# Fitting a minibinder to an archaeal Longin domain

How do you cover a greasy protein surface without burying its polar neighbors unpaired? That is the problem posed by our site, where leucines and phenylalanines from helices and strands lie among glutamines and serines. The target is an archaeal FUZ/MON1/HPS1 first Longin domain-containing protein.

Here is the target: MAKLIQDIWIMADSGIVLFHRVFSQQIDAQLFGGLMTALSVFAEQLSKGGLTNFELSDKRFSVIKRNDLLFIANSSKNQKPKKVAQELDVITERFFELYNDDFMAHFNGNIKQFEAFEREIENSLEETKRKFQKAFW

And here is our starting binder, 73 residues long: SDALIELMVDIFDSILEQAGPNKLSAKVRRKLRKVLRKKLKKAAGKSGDKLDPKDIKKALSDAIDIAIKLMSQ

Backbone model:
Amino acid sequence: MAKLIQDIWIMADSGIVLFHRVFSQQIDAQLFGGLMTALSVFAEQLSKGGLTNFELSDKRFSVIKRNDLLFIANSSKNQKPKKVAQELDVITERFFELYNDDFMAHFNGNIKQFEAFEREIENSLEETKRKFQKAFW
Amino acid sequence: SDALIELMVDIFDSILEQAGPNKLSAKVRRKLRKVLRKKLKKAAGKSGDKLDPKDIKKALSDAIDIAIKLMSQ
């Protein structure tokens, strides 16, 4: 397991963020969800693969869209993009192992049900340090 | 705030740059950044410097509509 993910968001195609773990609280998670889902739809109109990655400041972002959910993670630019994408793919598969089609079909909108997911991906997350909390947001 | 708006504008531009074969010219990208910035500032002013997800979606939709029109010229 590689501890290389700094921030992660998991969101529905509506823009509702189901789960997030971020070092900074400067951007409201639901605002970020609205932004990213709209931009993901737009990117699909521009290219067949849609949005898969982008870079901002000193961070590399990886994006996976699967089963109508959007998974976004970032790491430092020192990490190889392929490693970040592979780790996000592992996280994505773990998410659907825990929250399968039956669970999602009966999901009642209470996103607190996803809070336990952080424990399941702890080994993929970088350790929290104060300087990471201020470097980007 | 202005810092949040600039972050959203930067994410928008980065996604345009990295979205694949639809490469917009630098001149068009500068215009789109300007448009999105203005619409987000207008939305923030209406809500007392607080951005609402619906306002974000509307500002993006409007900027995307402009982008499509500019690409067809």
């Amino acid at each position: 397991m590689a501890k290389l993910i700094q921030d992660i968001w998991i969101m529905a195609d509506s823009g509702i963020v189901l789960f997030h773990r971020v070092f900074s609280q400067q951007i409201d998670a639901q605002l970020f969800g609205g932004l990213m889902t709209a931009l993901s739809v737009f990117a699909e109109q521009l290219s067949k693969g849609g949005l898969t990655n982008f870079e901002l400041s000193d961070k590399r972002f990886s994006v996976i869209k699967r089963n109508d959910l959007l998974f976004i993670a970032n790491s430092s630019k020192n990490q190889k993009p392929k490693k970040v994408a592979q780790e996000l793919d592992v996280i994505t598969e773990r998410f659907f192992e825990l929250y399968n089609d039956d669970f999602m079909a009966h999901f009642n909108g209470n996103i607190k049900q996803f809070e336990a997911f952080e424990r399941e991906i702890e080994n993929s997350l970088e350790e929290t340090k104060r300087k990471f909390q201020k470097a980007f947001w | 705030s202005d810092a949040l708006i600039e972050l959203m504008v930067d994410i928008f531009d980065s996604i345009l740059e990295q979205a694949g074969p639809n490469k917009l010219s630098a001149k068009v990208r500068r215009k789109l950044r300007k448009v999105l910035r203005k619409k987000l500032k207008k939305a923030a002013g209406k809500s007392g410097d607080k951005l609402d997800p619906k306002d974000i979606k509307k500002a993006l939709s409007d900027a995307i509509d402009i982008a499509i029109k500019l690409m067809s010229q």

Every structure and outcome we discuss is computed, not measured. We compare each binder mutant with the baseline, the best design so far. Initially that is the starting binder, which the prediction cannot place reliably on the target.

## 1. Leu7Gln

We begin in the binder's first helix with Leu7Gln, and predicted binding is weaker. A polar amide replaces a hydrocarbon side chain, but neither version docks convincingly, so contacts cannot tell us why. We keep the baseline.

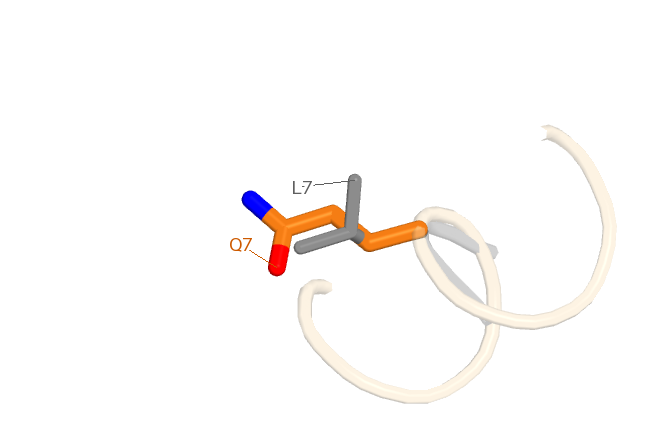
Leu7Gln, with the old binder overlaid on the new pose, the old side chain gray and the new orange; target residues, blue in these close-ups, are too distant to appear. Only one of the repeated predictions is pictured each time, with dashes for its possible hydrogen bonds; the text goes by what most predictions agree on, which may be fewer bonds.

## 2. Ile15Leu and Lys57Pro

Pairing Ile15Leu in helix 1 with Lys57Pro in helix 3 is predicted to destabilize the complex. Proline can disrupt a helix, but the pose remains uncertain and we cannot separate the mutations. Neither is kept.

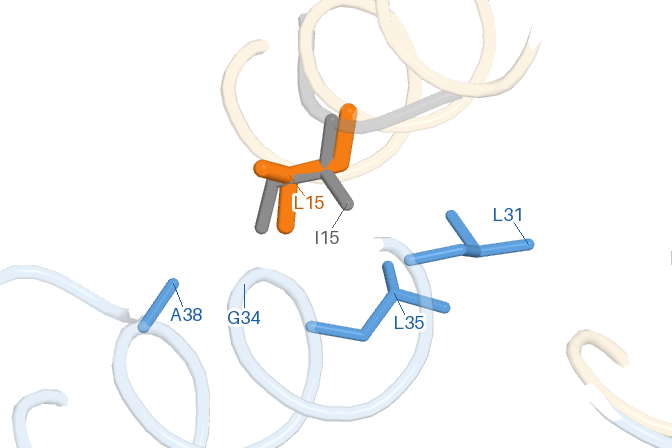
Ile15Leu, with the old binder overlaid on the new pose, near target Leu31, Gly34, Leu35 and Ala38.

## 3. Leu7Tyr and Ile68Lys

With Leu7Tyr and Ile68Lys, the modelled interaction gets much stronger, and a well-defined pose appears. Tyr7 lies against target Gln26, Ile27 and Leu56, while Lys68, in helix 3, hydrogen-bonds to target Gln45. A broad ring suits a partly greasy patch, and an amine suits an amide partner, though we cannot divide the credit. This pair enters the baseline.

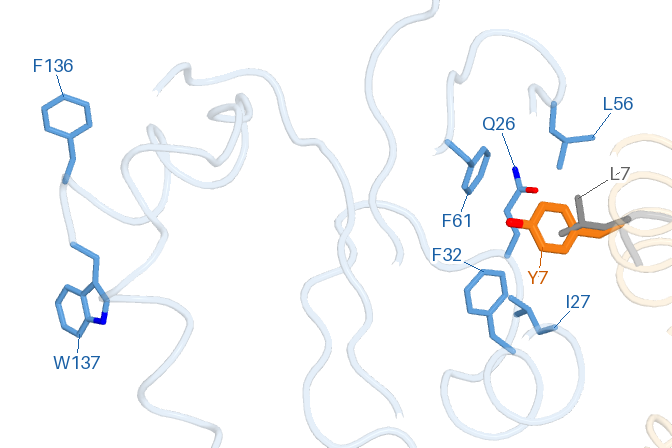
Leu7Tyr among target Gln26, Ile27, Phe32, Leu56 and Phe61.

## 4. Lys68Tyr

Lys68Tyr makes predicted binding far weaker. We lose the hydrogen bond to target Gln45, and the reliable pose with it. This position seems to need the reach and polar tip of a flexible chain, so lysine stays.

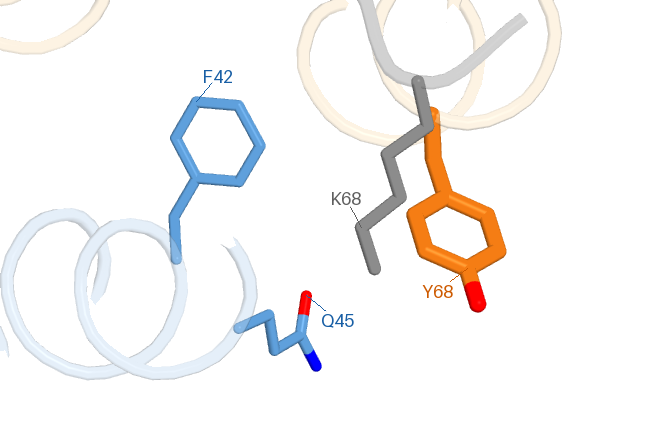
Lys68Tyr beside target Phe42 and Gln45.

## 5. Ile11Ala

Ile11Ala, in helix 1, leaves predicted binding about the same. Isoleucine touches target Leu35, Phe54 and Leu56; alanine reaches only Leu56. Binder Tyr7 picks up Leu35, perhaps compensating, although binder Asp10 and Leu60 lose contacts. The baseline stands.

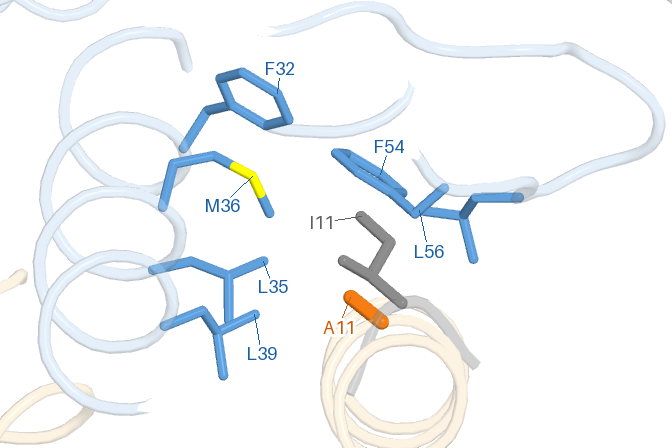
Ile11Ala facing target Leu35, Phe54 and Leu56.

## 6. Ile11Leu

With Ile11Leu, the modelled interaction is essentially unchanged. Leucine keeps isoleucine's partners and adds target Phe32 and Met36, while binder Asp10 slips off target Leu56. This hydrophobic patch apparently accepts several aliphatic shapes without rewarding extra contact. We retain isoleucine.

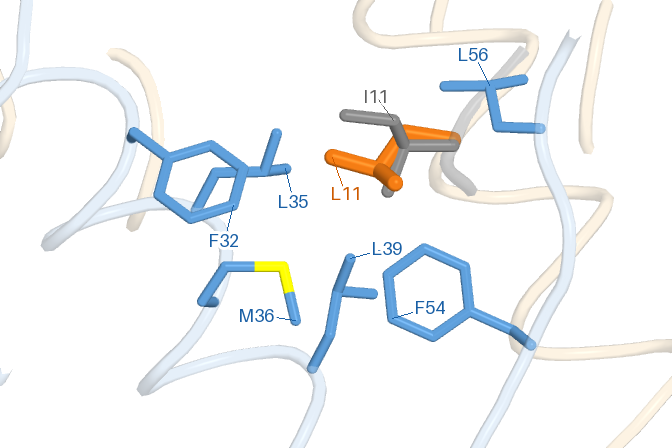
Ile11Leu among target Phe32, Leu35, Met36, Phe54 and Leu56.

## 7. Gly20His

Gly20His, in the loop after helix 1, is predicted to destabilize the complex. Glycine has no lasting target contact, whereas histidine meets target Leu46, so contacts don't explain the loss. Perhaps the turn needs glycine's backbone freedom. Glycine stays.

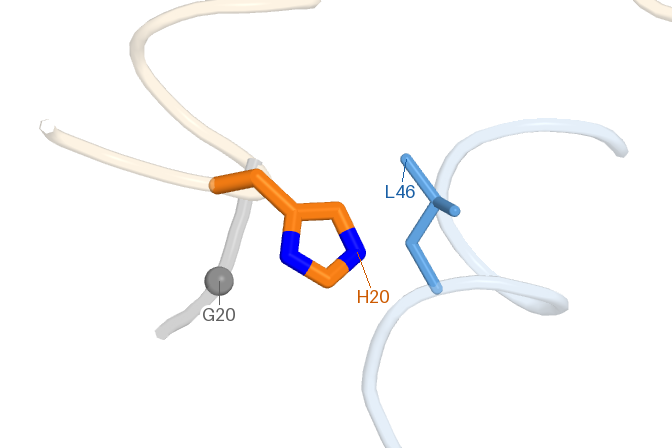
Gly20His near target Leu46, with the old binder overlaid on the new pose.

## 8. Tyr7His

For Tyr7His, the modelled interaction gets much weaker. The smaller, more polar ring keeps target Leu56 but gives up Gln26 and Ile27, and binder Met8 also loses Ile27. New contacts from binder Ile11 and Ile15 do not make up for it. Tyrosine's wider coverage probably anchors this end, and we keep it.

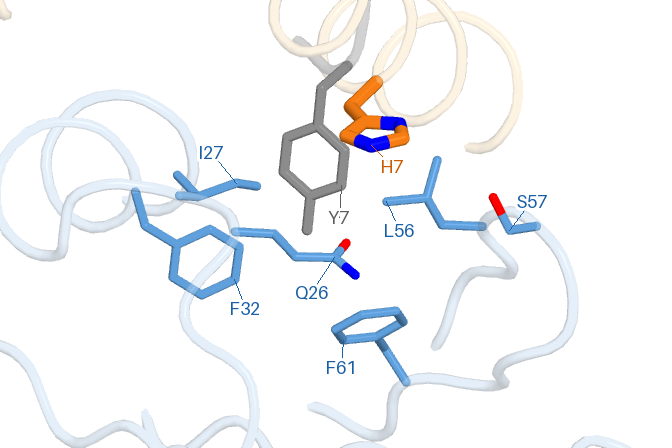
Tyr7His with target Gln26, Ile27 and Leu56.

## 9. Ser14Ala

Ser14Ala, in binder helix 1, is predicted to stabilize the complex. Serine hydrogen-bonds to the backbone of target Glu55; alanine instead rests against target Phe54. Why might losing a hydrogen bond help? A hydroxyl must shed water to make that bond, whereas a methyl is easily buried beside a ring and favors the helix. Ala14 joins the baseline.

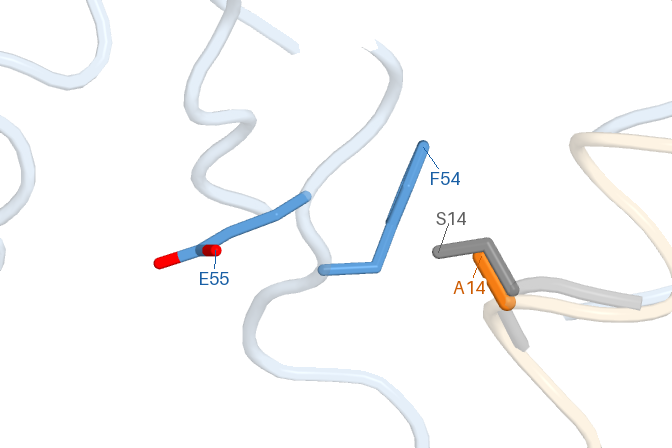
Ser14Ala beside target Phe54 and Glu55.

## 10. Ile11Trp and Lys68Tyr

Combine Ile11Trp with Lys68Tyr, and predicted binding is far weaker. The pose becomes unreliable, leaving no trace we can trust of Ile11's hydrophobic contacts or Lys68's bond to target Gln45. Tryptophan might crowd its patch, but Lys68Tyr alone already causes a large predicted loss, so we cannot tell. Both are dropped.

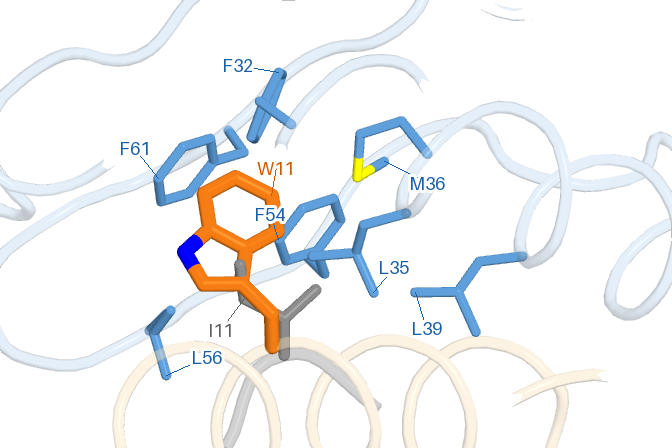
Ile11Trp among target Phe32, Leu35, Met36, Leu39, Phe54 and Leu56.

## 11. Gln18Ala

With Gln18Ala, the modelled interaction gets stronger. Glutamine only grazes target Leu51, Thr52 and Asn53, while alanine sits against target Phe54. Trimming it may let helix 1 settle: binder Ile15 now reaches target Met36, binder Ala19 reaches target Ala43, and binder Ile11 trades target Leu56 for Phe32. We carry Ala18 forward.

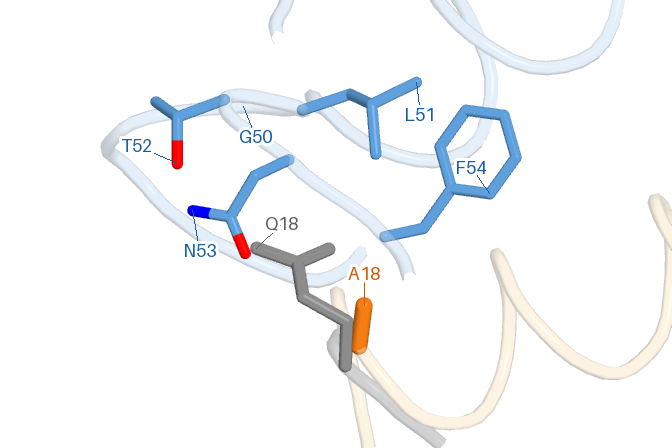
Gln18Ala alongside target Leu51, Thr52, Asn53 and Phe54.

## 12. Ala19Glu

Next comes Ala19Glu, at the end of helix 1, and predicted binding is weaker. Glutamate keeps alanine's partners, target Ala43 and Leu46, and adds Leu51 and a hydrogen bond to Ser47. But binder Ile11, Ile15 and Leu24 each lose contact area. A larger, charged group among these nonpolar residues probably costs more than its bond returns. Alanine stays.

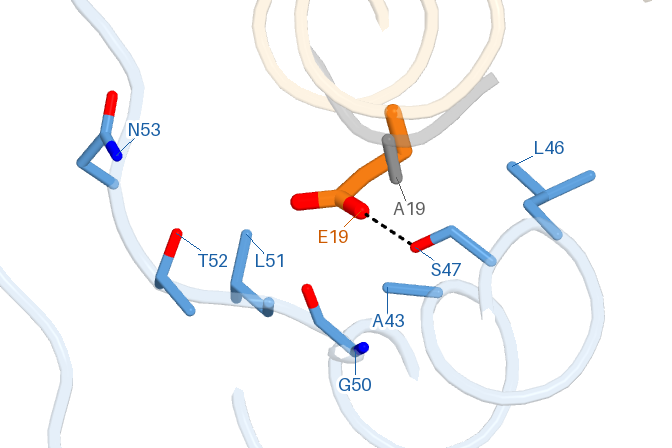
Ala19Glu near target Ala43, Leu46, Ser47 and Leu51.

## 13. Leu4Gln

Leu4Gln, early in helix 1, is predicted to destabilize the complex. Glutamine still touches target Ile27 and adds a hydrogen bond to the backbone of target Asp28. Yet binder Lys23 and Leu24 lose their links to target Leu46, and binder Ala67 leaves target Phe42. Leucine is plausibly the better match for greasy Ile27, and it remains.

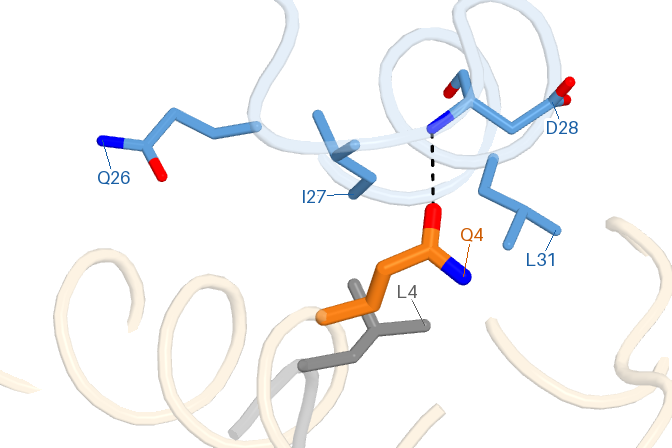
Leu4Gln beside target Gln26, Ile27, Asp28 and Leu31.

## 14. Ala3His and Ile64Ala

When Ala3His accompanies Ile64Ala, the modelled interaction gets much weaker. Position 3, in helix 1, has no persistent target contact either way. Position 64, in helix 3, still meets target Phe42, but with only a methyl. Thinner cover on that ring is a likely cause, though the mutations are not separated. We discard both.

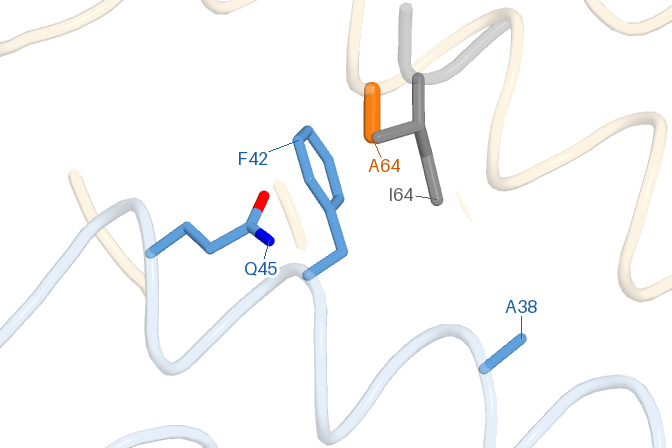
Ile64Ala with target Ala38, Phe42 and Gln45.

## 15. Lys57Gln

Lys57Gln gives weaker predicted binding. From helix 3, lysine hydrogen-bonds to the backbone of target Ser14. Glutamine instead touches target Gly34 and bonds to Thr37, while binder Leu24 loses target Leu46. The longer, charged donor seems to make the more useful link, so we keep it.

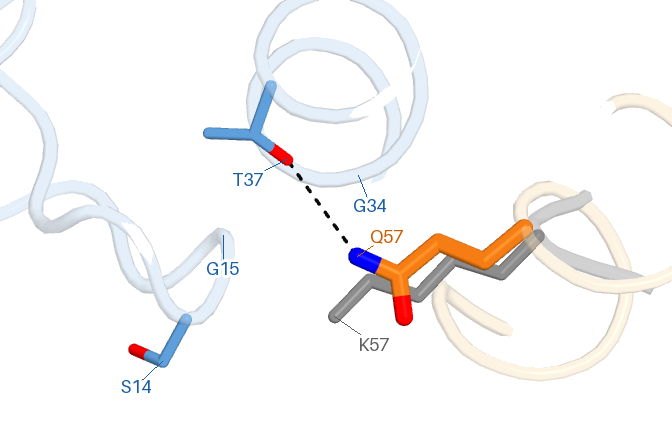
Lys57Gln near target Ser14, Gly15, Gly34 and Thr37.

## 16. Ile15Val

Ile15Val makes little difference to predicted binding. Shorter by one carbon, valine loses target Met36 but retains Leu39, Leu51 and Phe54, which apparently suffice. The baseline keeps isoleucine.

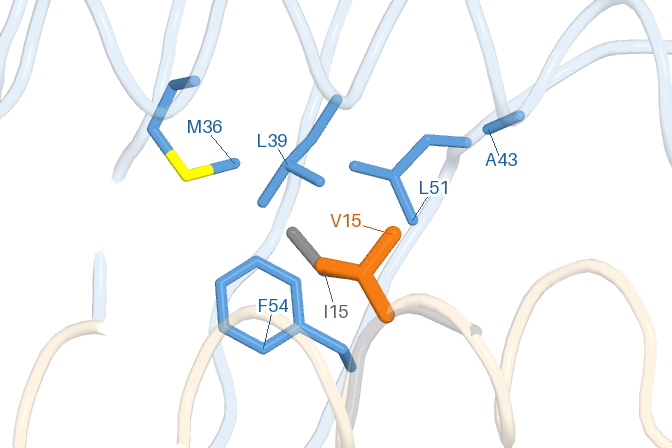
Ile15Val among target Met36, Leu39, Leu51 and Phe54.

## What this target asks of a binder

Our best design carries Leu7Tyr, Ser14Ala, Gln18Ala and Ile68Lys. Its interface is confidently modelled, and its predicted binding is far stronger than the starting binder's.

Here is its sequence: SDALIEYMVDIFDAILEAAGPNKLSAKVRRKLRKVLRKKLKKAAGKSGDKLDPKDIKKALSDAIDIAKKLMSQ

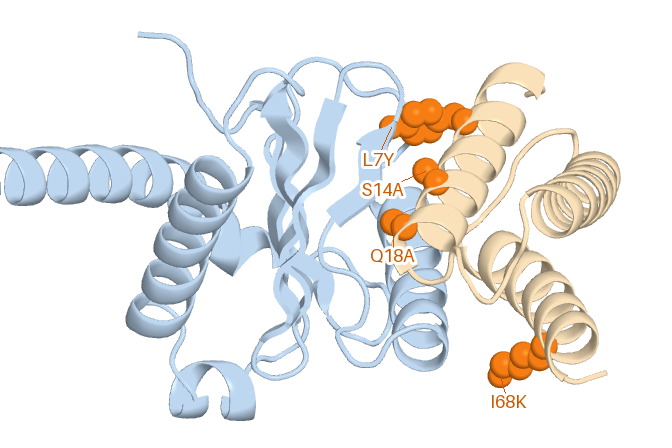
The final complex, with the target pale blue, the binder pale orange and side chains changed from the start as orange spheres.

Along binder helix 1, the predictions favor leucine at 4 and tyrosine at 7 against target Ile27, with small nonpolar residues at 14 and 18 against target Phe54. Positions 11 and 15 cover the hydrophobic center and tolerate some aliphatic variation. Alanine is favored at 19, and glycine at 20.

Along binder helix 3, Ile56 and Leu60 cover target Leu35, and Ile64 meets target Phe42, where keeping its bulk looks prudent. The predictions favor lysines at 57 and 68, reaching the target's Ser14 backbone and Gln45.

They disfavor histidine at 7 or 20, tyrosine at 68, and glutamine at 57. They also disfavor polar side chains at 4, 14 and 19, even when these form hydrogen bonds. In these models, close nonpolar fit serves the greasy surface best, with long polar side chains at its rim.